# Fitting a nanobody to ribosomal protein L6

A glutamate sits on a helix of 50S ribosomal protein L6 from Neoehrlichia, placing a negative charge beside a strand rich in isoleucine and tyrosine. That patch was the site for a 126-residue nanobody.

Target sequence: MSRIGSMPIIIPQNISVELLENNVTVSSSKGSSSFILNYGIECKIQDGKLFLINNKKLAKSKAMWGTYRSCINNLIQGYSQGFCAELEVKGVGYKVENYNDKSLLVSVGYSHGIIYSVPDDIDVKCVKSTQILINGISKERVSMLASEICSLRKYNVYKGKGIFIKGKVMRRKEINKKK

Starting nanobody: EVQLVESGGGLVQPGGSLRLSCAASGRTSDDLYMAWFRQAPGQEREFVAGIRGLTQIILYADSVRGRFTNSRDNSKNTLYLQMNSLRAEDTAVYYCAAGRGSDPGRAFEPDFYDYWGQGTLVTVSS

In silico complex, binder last:
């Protein structure tokens, strides 16, 4: 059995983690977010690593142990490197354009083009008329936005038309290592 | 189970401004899809603007882009439409609508919405 909750989380140097009772606060120059641990799960920081400890063995604590670890890891990764989703728009006459700093103009066969105004915590940009890049701190919000944009015109494999997600939501590549 | 009441309509000169309000009550939630539609005499209902509370995505029809601003006050459960630079073609009855559908690609279609207000008349005339 994999004990995902017991796996340590490496804290990058640009990330600050503060522990106050059950409250875990993750901070960087990009902002901060807090997370409350319940079900008898505790958090410790040692040697630049964050550990989640399940001391009480409650019925729900085993299930939540791995969930909490994943949530905290995503929070750290979001404030460190961020998350990215890539969408592709296919179809004759289908296109997407930058409208302004926080908006897209989407033309996908409806009677009107649609202007999307995205929330401040997510950065959305068109690379070409057929590619959308979504960047944000929250993996869940990046994924939700990606799915919603795809829902404007769901990709039809047989017609070759629509919007689809290329691969998975993933960490932005900020490392200077090889391809 | 959701009631919507529009207000703020009236007579305004071309180039003028109006702010419409839609008060929502009943079984409301942040995940309701809310929108403004309008209908001129002899015309079909036309999508104007929409908002999805869950993702905070705001949609505008091309005909109102840059002139209208859609916003929502969560503490008062109220949807607003700020209409600037009004034109004669904006004359219509404006309806607030709400729906529990999950397909935002259909948000511009009237049949996506389950709940409707009674409408408020906007007349743009010199």
């Amino acid at each position: 059995m994999s004990r995902i909750g017991s796996m340590p989380i490496i804290i990058p140097q640009n990330i600050s983690v503060e522990l106050l009772e059950n409250n875990v606060t993750v901070s960087s120059s990009k902002g901060s977010s807090s997370f409350i641990l319940n079900y008898g799960i505790e958090c410790k920081i040692q040697d630049g690593k964050l550990f989640l400890i399940n001391n009480k063995k409650l019925a729900k604590s085993k299930a939540m142990w791995g969930t909490y670890r994943s949530c905290i890891n995503n929070l750290i990764q979001g404030y460190s490197q961020g998350f990215c989703a890539e969408l592709e728009v296919k179809g004759v006459g289908y296109k997407v354009e930058n409208y302004n700093d926080k908006s897209l103009l989407v033309s996908v066969g409806y009677s009107h083009g649609i202007i999307y105004s995205v929330p401040d915590d997510i950065d959305v940009k068109c690379v070409k008329s057929t590619q959308i890049l979504i960047n944000g701190i929250s993996k869940e919000r990046v994924s939700m936005l990606a799915s919603e944009i795809c829902s404007l015109r769901k990709y039809n494999v047989y017609k070759g038309k629509g919007i689809f997600i290329k691969g998975k939501v993933m960490r932005r590549k900020e490392i200077n290592k090889k391809k | 189970e959701v009631q919507l009441v529009e207000s703020g309509g009236g007579l305004v000169q071309p180039g003028g401004s109006l702010r419409l309000s839609c008060a929502a009550s009943g079984r409301t939630s942040d995940d309701l899809y809310m929108a403004w539609f309008r209908q001129a005499p002899g015309q079909e209902r036309e999508f104007v603007a929409g908002i999805r509370g869950l993702t905070q995505i705001i949609l505008y029809a091309d005909s109102v882009r840059g002139r209208f601003t859609n916003s929502r006050d969560n503490s008062k459960n109220t949807l607003y439409l700020q209409m600037n630079s009004l034109r004669a073609e904006d004359t219509a009855v404006y309806y607030c609508a709400a729906g529990r559908g999950s397909d935002p690609g259909r948000a511009f279609e009237p049949d996506f919405y389950d709940y409707w207000g009674q409408g408020t008349l906007v007349t743009v005339s010199s």

All structures were computed, and every change in binding reflects a model's assessment of the interface rather than a measurement. Residues are numbered sequentially along each chain, not by an antibody scheme.

At the start, the glutamate, target E148, formed a salt bridge with binder R52 and a hydrogen bond with binder T55, both in CDR2. Binder residues I57, L59 and Y60 lay along the target strand from I114 to Y116. In CDR3, P104 rested on target S151, and F108 on target Y110 and I114. Each variant was made from the best design so far, the parent sequence.

## 1. I57->D and F108->Y

With I57->D in CDR2 and F108->Y in CDR3, the binder was predicted to fall far short of the parent sequence. I57 had packed against target Y116 and E148, and F108 against target Y110 and I114. The variant could not be placed reliably. An aspartate beside E148 could be repelled, though the added tyrosine hydroxyl may also have mattered.

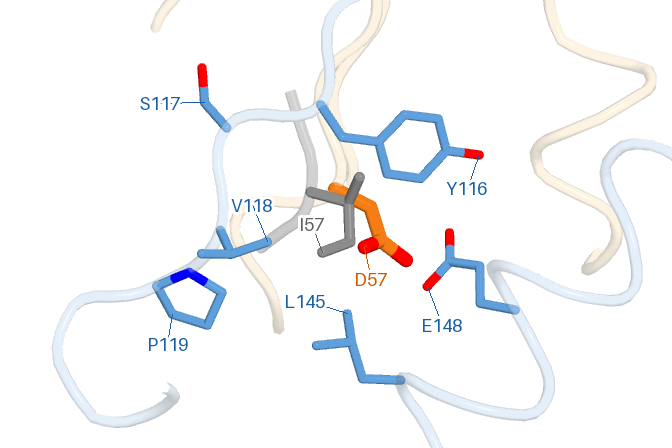
I57->D overlaid on the earlier pose, with the old side chain gray, the new one orange, and target residues including Y116 and E148 blue. These views use one predicted model apiece and draw its polar contacts as dashes; some don't hold up in repeat predictions, and the text doesn't count them.

## 2. D103->T and G105->I

Predicted binding after D103->T and G105->I was much worse than that of the parent sequence. Both CDR3 residues had only grazed the target, near S151, and no dependable pose emerged. A branched side chain in place of flexible glycine may have strained the loop.

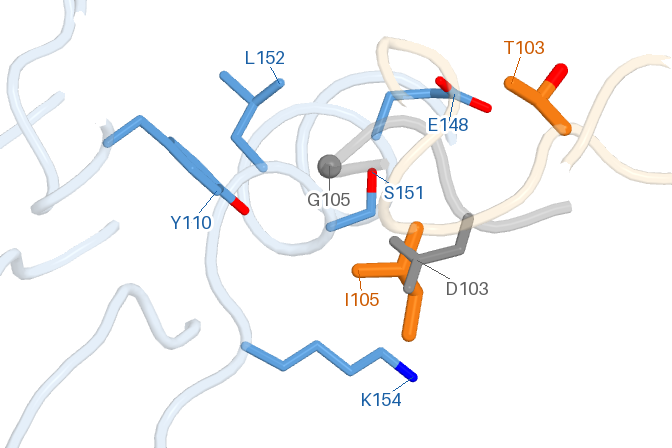
G105->I and D103->T, with target Y110, S151 and L152.

## 3. R52->D

For the R52->D variant, computed affinity declined steeply. Binder R52 had paired with target E148, and the variant had no convincing placement. Reversing the charge probably turned that attraction into repulsion.

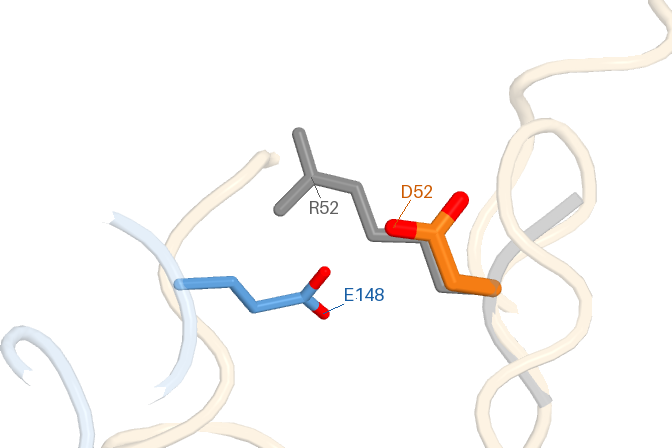
R52->D overlaid on the earlier pose, with target E148.

## 4. Q56->N and S102->D

Here's what Q56->N and S102->D did: they raised predicted affinity, and both were carried forward. In CDR2, Q56 had merely brushed target S117 and P119. N56 hydrogen-bonded to target Y116 and E148, packed against Y116 and S117, and paired its backbone with that of S117. The shorter amide apparently fitted between strand and helix.

In CDR3, position 102 went from no lasting contact to a faint touch on target K154. The contacts point to N56, but neither mutation was tested alone.

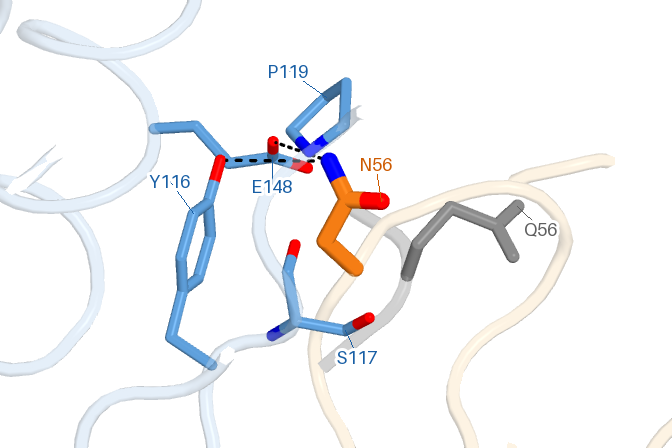
Q56->N with target Y116, S117 and E148, the old binder overlaid on the new pose.

## 5. N56->D and F108->I

Carrying N56->D and F108->I, the binder badly underperformed the parent sequence in the prediction and lacked a reliable pose. Aspartate cannot donate the side-chain hydrogen bond that N56 gave target E148. Isoleucine also removed the ring that had lain against target Y110, H112 and I114. Either loss could explain the drop.

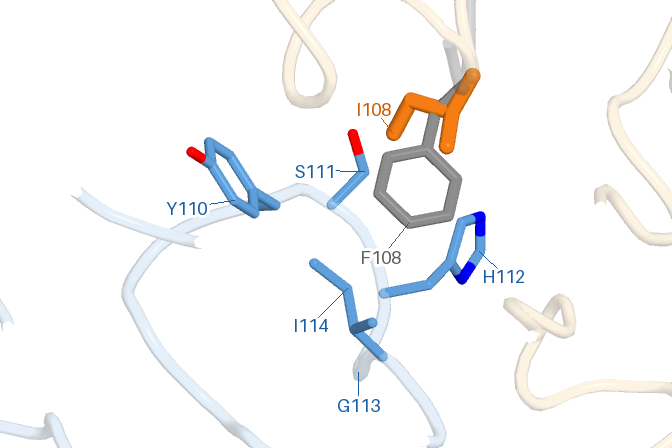
F108->I overlaid on the earlier pose, with target Y110, H112 and I114.

## 6. P104->R and G105->N

Modelled binding after P104->R and G105->N was far weaker than the parent's. P104 had sat against target I114 and L152, while G105 skimmed target Y110. The new complex was too uncertain to read, but charged arginine seems a poor match for those hydrophobic side chains.

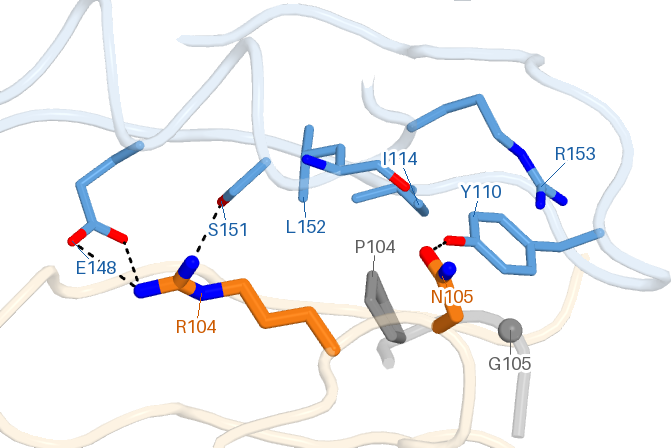
P104->R and G105->N, with target Y110, I114 and L152.

## 7. I58->L and P104->W

For the I58->L and P104->W variant, predicted affinity improved, making it the parent sequence. In CDR2, L58 kept isoleucine's packing and backbone hydrogen bond with target I115. The visible change was in CDR3, where proline had touched target I114 and L152 and tryptophan now met Y110 and L152. Its broad ring may have suited this hydrophobic patch, although L58 could share the credit.

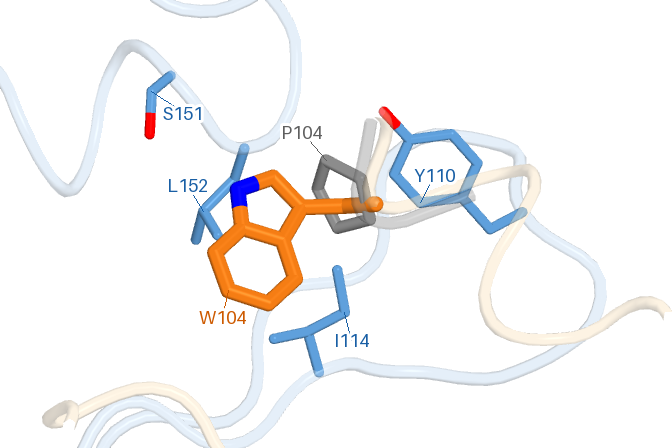
P104->W, with target Y110, I114 and L152.

## 8. N56->G and G105->D

Together, N56->G and G105->D sharply lowered expected affinity and left no trustworthy pose. Glycine removed the amide that had bonded to target Y116 and E148, while aspartate put a charge where G105 had grazed target Y110. Both were plausible costs.

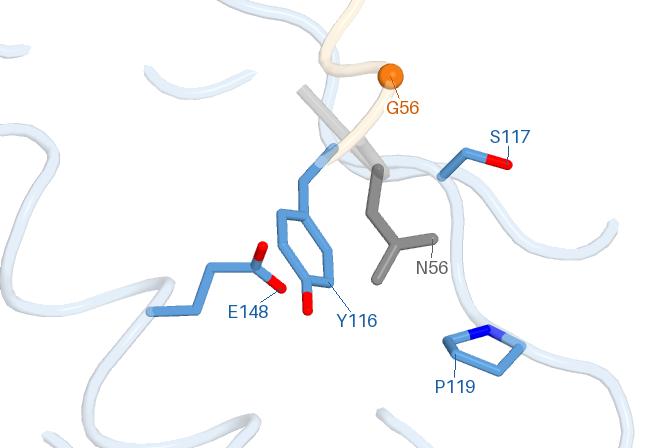
N56->G overlaid on the earlier pose, with target Y116, S117 and E148.

## 9. L58->N and L59->Y

With L58->N and L59->Y in CDR2, the binder was predicted to underperform the parent sequence. N58 kept the backbone bond to target I115 and added a hydrogen bond to S117, but stopped packing against I115. Y59 met target I114, as leucine had. Binder T55 and W104 gained packing, while N56 lost its packing against target Y116. The new contacts apparently did not repay the losses along the strand.

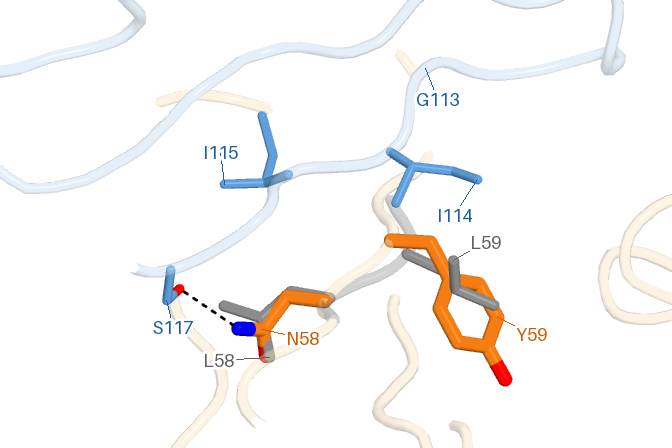
L58->N and L59->Y, with target I114, I115 and S117.

## 10. L54->G

Computed binding after L54->G was better than that of the parent sequence, and the mutation was kept. This CDR2 leucine had no persistent contact in the parent, and glycine only brushed target E148. However, binder N56 gained a backbone hydrogen bond to E148, and framework R65 bonded to the backbone of target G113. Glycine may have let the loop settle more comfortably.

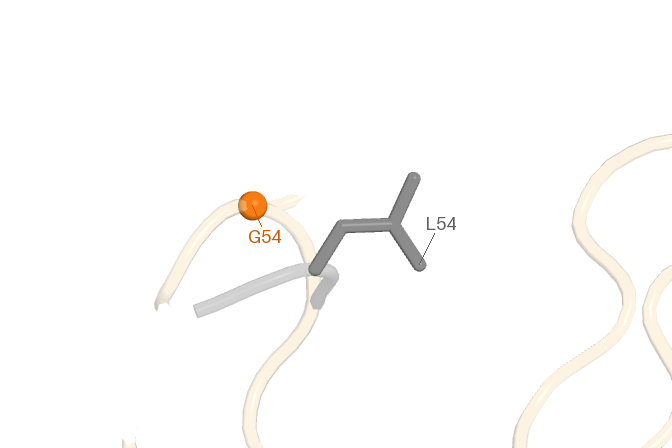
L54->G, the old binder overlaid on the new pose, with no target residue near enough to draw.

## 11. R52->K

For the R52->K variant, predicted affinity held about steady, and the parent sequence stayed as it was. Binder R52 no longer made its original salt bridge, and lysine found no stable partner either. The swap also preserved the positive charge, so there was presumably little to disturb.

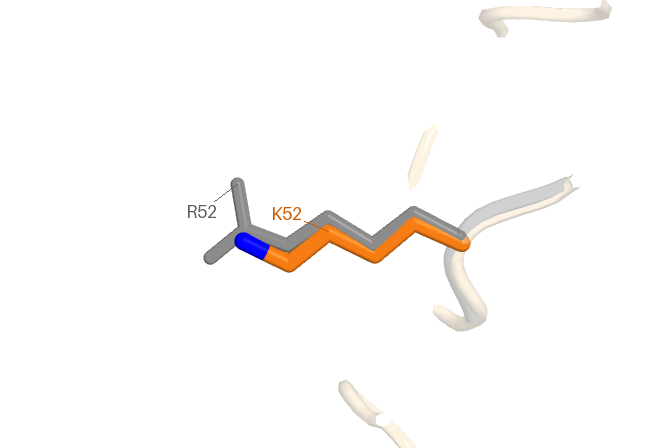
R52->K, with no target residue near enough to draw.

## 12. R52->K and W104->V

Here's what R52->K did alongside W104->V: the pair raised modelled affinity and entered the parent sequence. K52 still made no steady contact, and that swap had been neutral alone, so valine was the likely cause. V104 kept tryptophan's contacts with target Y110 and L152 and added I114, suggesting that a compact hydrophobic side chain nested better among them. Binder T55 gained packing against target E148, while R65 lost its bond to target G113.

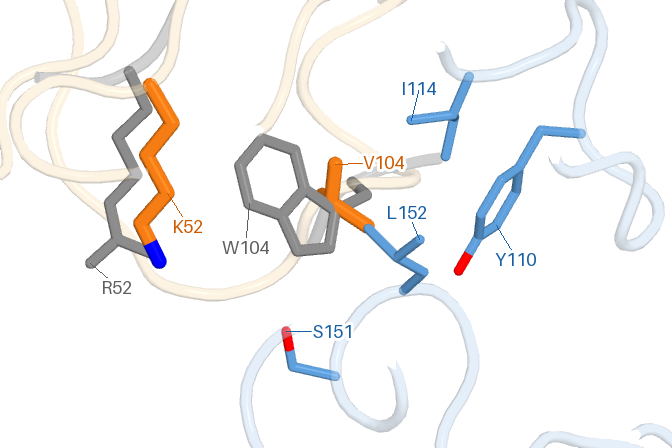
W104->V and R52->K, with target Y110, I114 and L152.

## 13. I57->L and G105->K

With I57->L and G105->K, the binder was computed to trail the parent sequence by a wide margin. L57 kept target L152 but traded Y116 and E148 for I114. K105 pressed against target Y110, which glycine had hardly reached. Binder N56 lost a hydrogen bond to target E148, and F108 lost its packing with target I114, so the new shapes seem to have unsettled their neighbours.

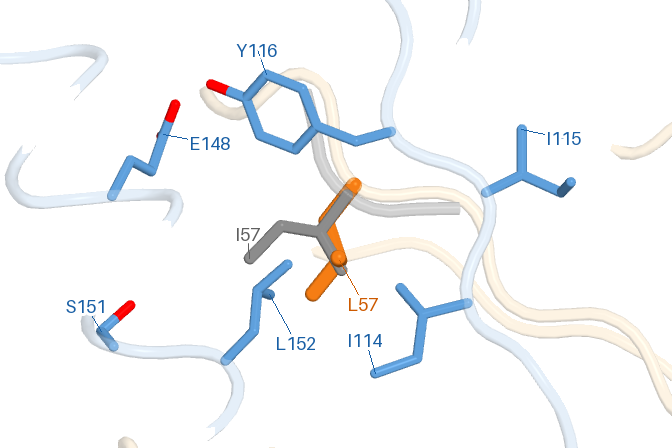
I57->L, with target I114, Y116, E148 and L152.

## 14. N56->Q and L58->I

Predicted binding after N56->Q and L58->I, both returns to starting residues, was worse than the parent's. Backbone pairing with the target strand survived, but Q56 lost the hydrogen bonds to target Y116 and E148, and I58 no longer packed against target I115. Binder I57, R65 and F108 also shed contacts. Glutamine's extra carbon may have carried its amide out of position.

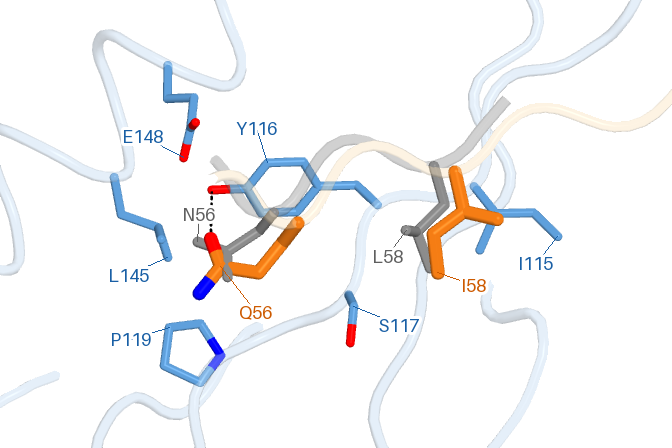
N56->Q and L58->I, with target I115, Y116 and E148.

## 15. N56->K and I57->G

For the N56->K and I57->G variant, expected affinity fell far below the parent's, and no credible pose remained. N56 had bonded to target Y116 and E148, and I57 had packed against both, plus L152. Lysine might attract E148, but apparently could not make up for the missing amide and hydrophobic bulk.

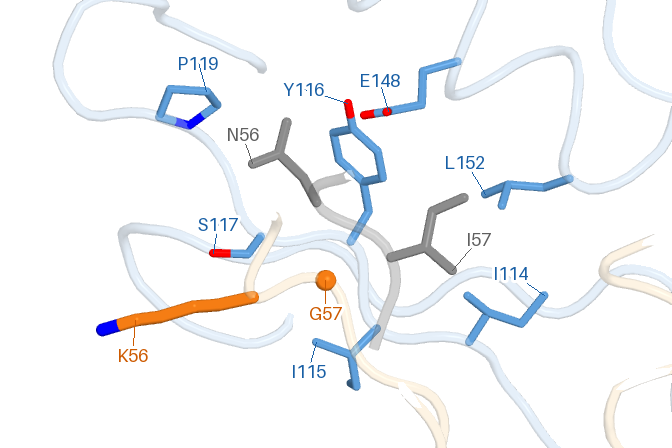
N56->K and I57->G overlaid on the earlier pose, with target Y116, E148 and L152.

## 16. N56->Q and V104->W

Combining N56->Q with V104->W lowered predicted affinity greatly. Q56 again lacked asparagine's side-chain bonds to target Y116 and E148, although its backbone bonds held. W104 touched target L152 but gave up valine's contacts with Y110 and I114, and binder T55 slipped off target E148. The larger residues seemed to fit less well in both loops.

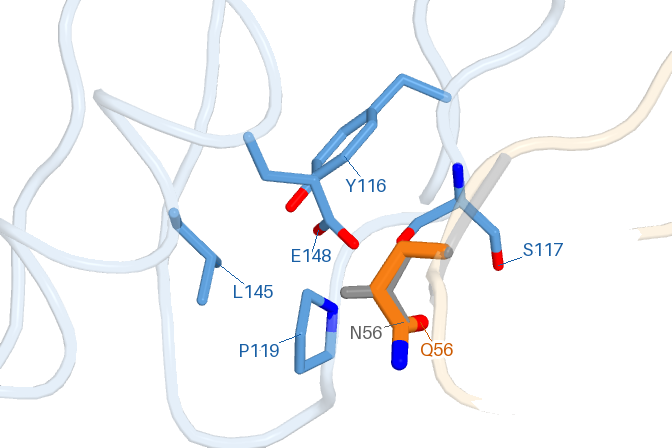
N56->Q, with target Y116, S117, P119 and E148.

## 17. V104->P and G105->H

Given V104->P and G105->H, the binder underperformed the parent sequence in the model. Proline only skimmed target S151 and L152, where valine had packed among Y110, I114 and L152. H105 now leaned on target Y110 and binder R65 regained its bond to target G113, but these gains apparently did not compensate.

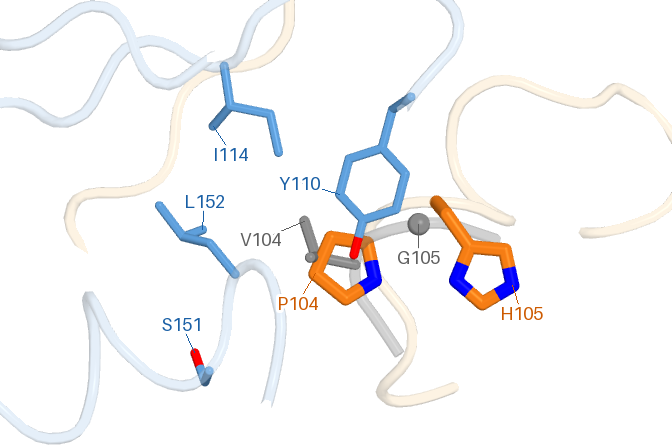
V104->P and G105->H, with target Y110, I114 and L152.

## 18. G54->L and L58->S

Computed binding after G54->L and L58->S was far poorer than the parent's. S58 kept the backbone bond to target I115 but lost the packing, probably because serine is too small. L54 found no lasting contact, and binder T55 no longer rested on target E148. The drop was consistent with the earlier benefit of glycine at 54.

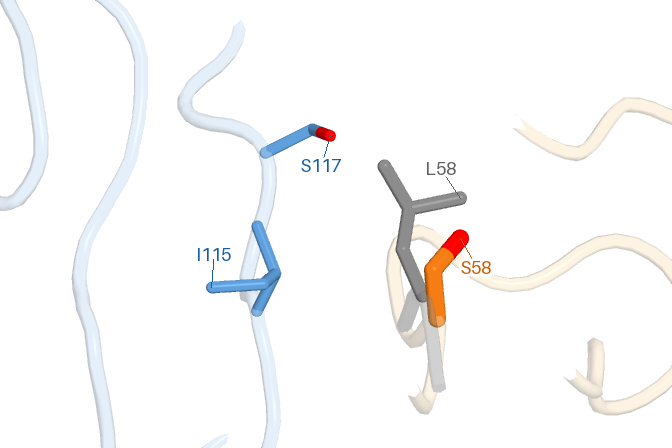
L58->S, with target I115 and S117.

## The resulting design

The best design was variant 12, which differed from the start by R52->K, L54->G, Q56->N, I58->L, S102->D and P104->V. It was predicted to bind far better than the starting nanobody, with moderate confidence in the modelled interface.

Final sequence: EVQLVESGGGLVQPGGSLRLSCAASGRTSDDLYMAWFRQAPGQEREFVAGIKGGTNILLYADSVRGRFTNSRDNSKNTLYLQMNSLRAEDTAVYYCAAGRGDDVGRAFEPDFYDYWGQGTLVTVSS

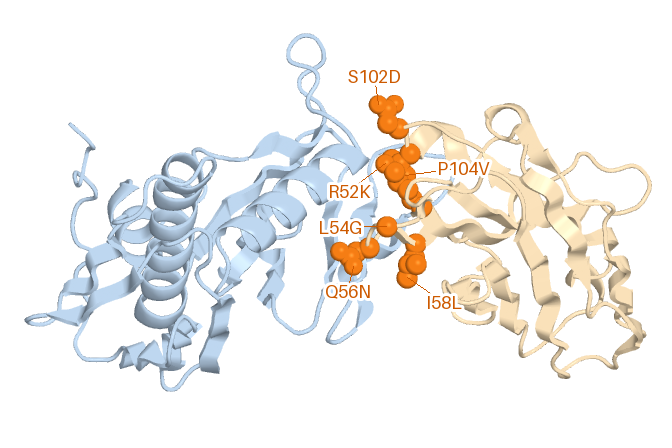
The whole final complex, with the target pale blue, the binder pale orange and the side chains that differ from the start as orange spheres.

## What this target wants from a binder

The predictions favored a CDR2 that paired its backbone with target I115 and S117 while reaching across to E148. Asparagine suited binder position 56, hydrogen-bonding to target Y116 and E148. Beside it, the preferred side chains were hydrophobic: isoleucine at 57 between strand and helix, and leucines at 58 and 59 against target I115 and I114. Glycine beat leucine at 54 despite making little contact. Framework residues Y60, A61, D62 and R65 extended the interface over target H112, G113, I115 and Y99.

In CDR3, the predictions favored compact valine at 104 among target Y110, I114 and L152, with glycine retained at 105 and phenylalanine at 108. Every replacement at 105 or 108 fared worse, though always alongside another mutation.

The changes to avoid, by these predictions, were aspartate near target E148 at binder positions 52, 56 or 57, polar residues at 58, and arginine at 104. Apart from R52->D, those warnings also rest on paired mutations.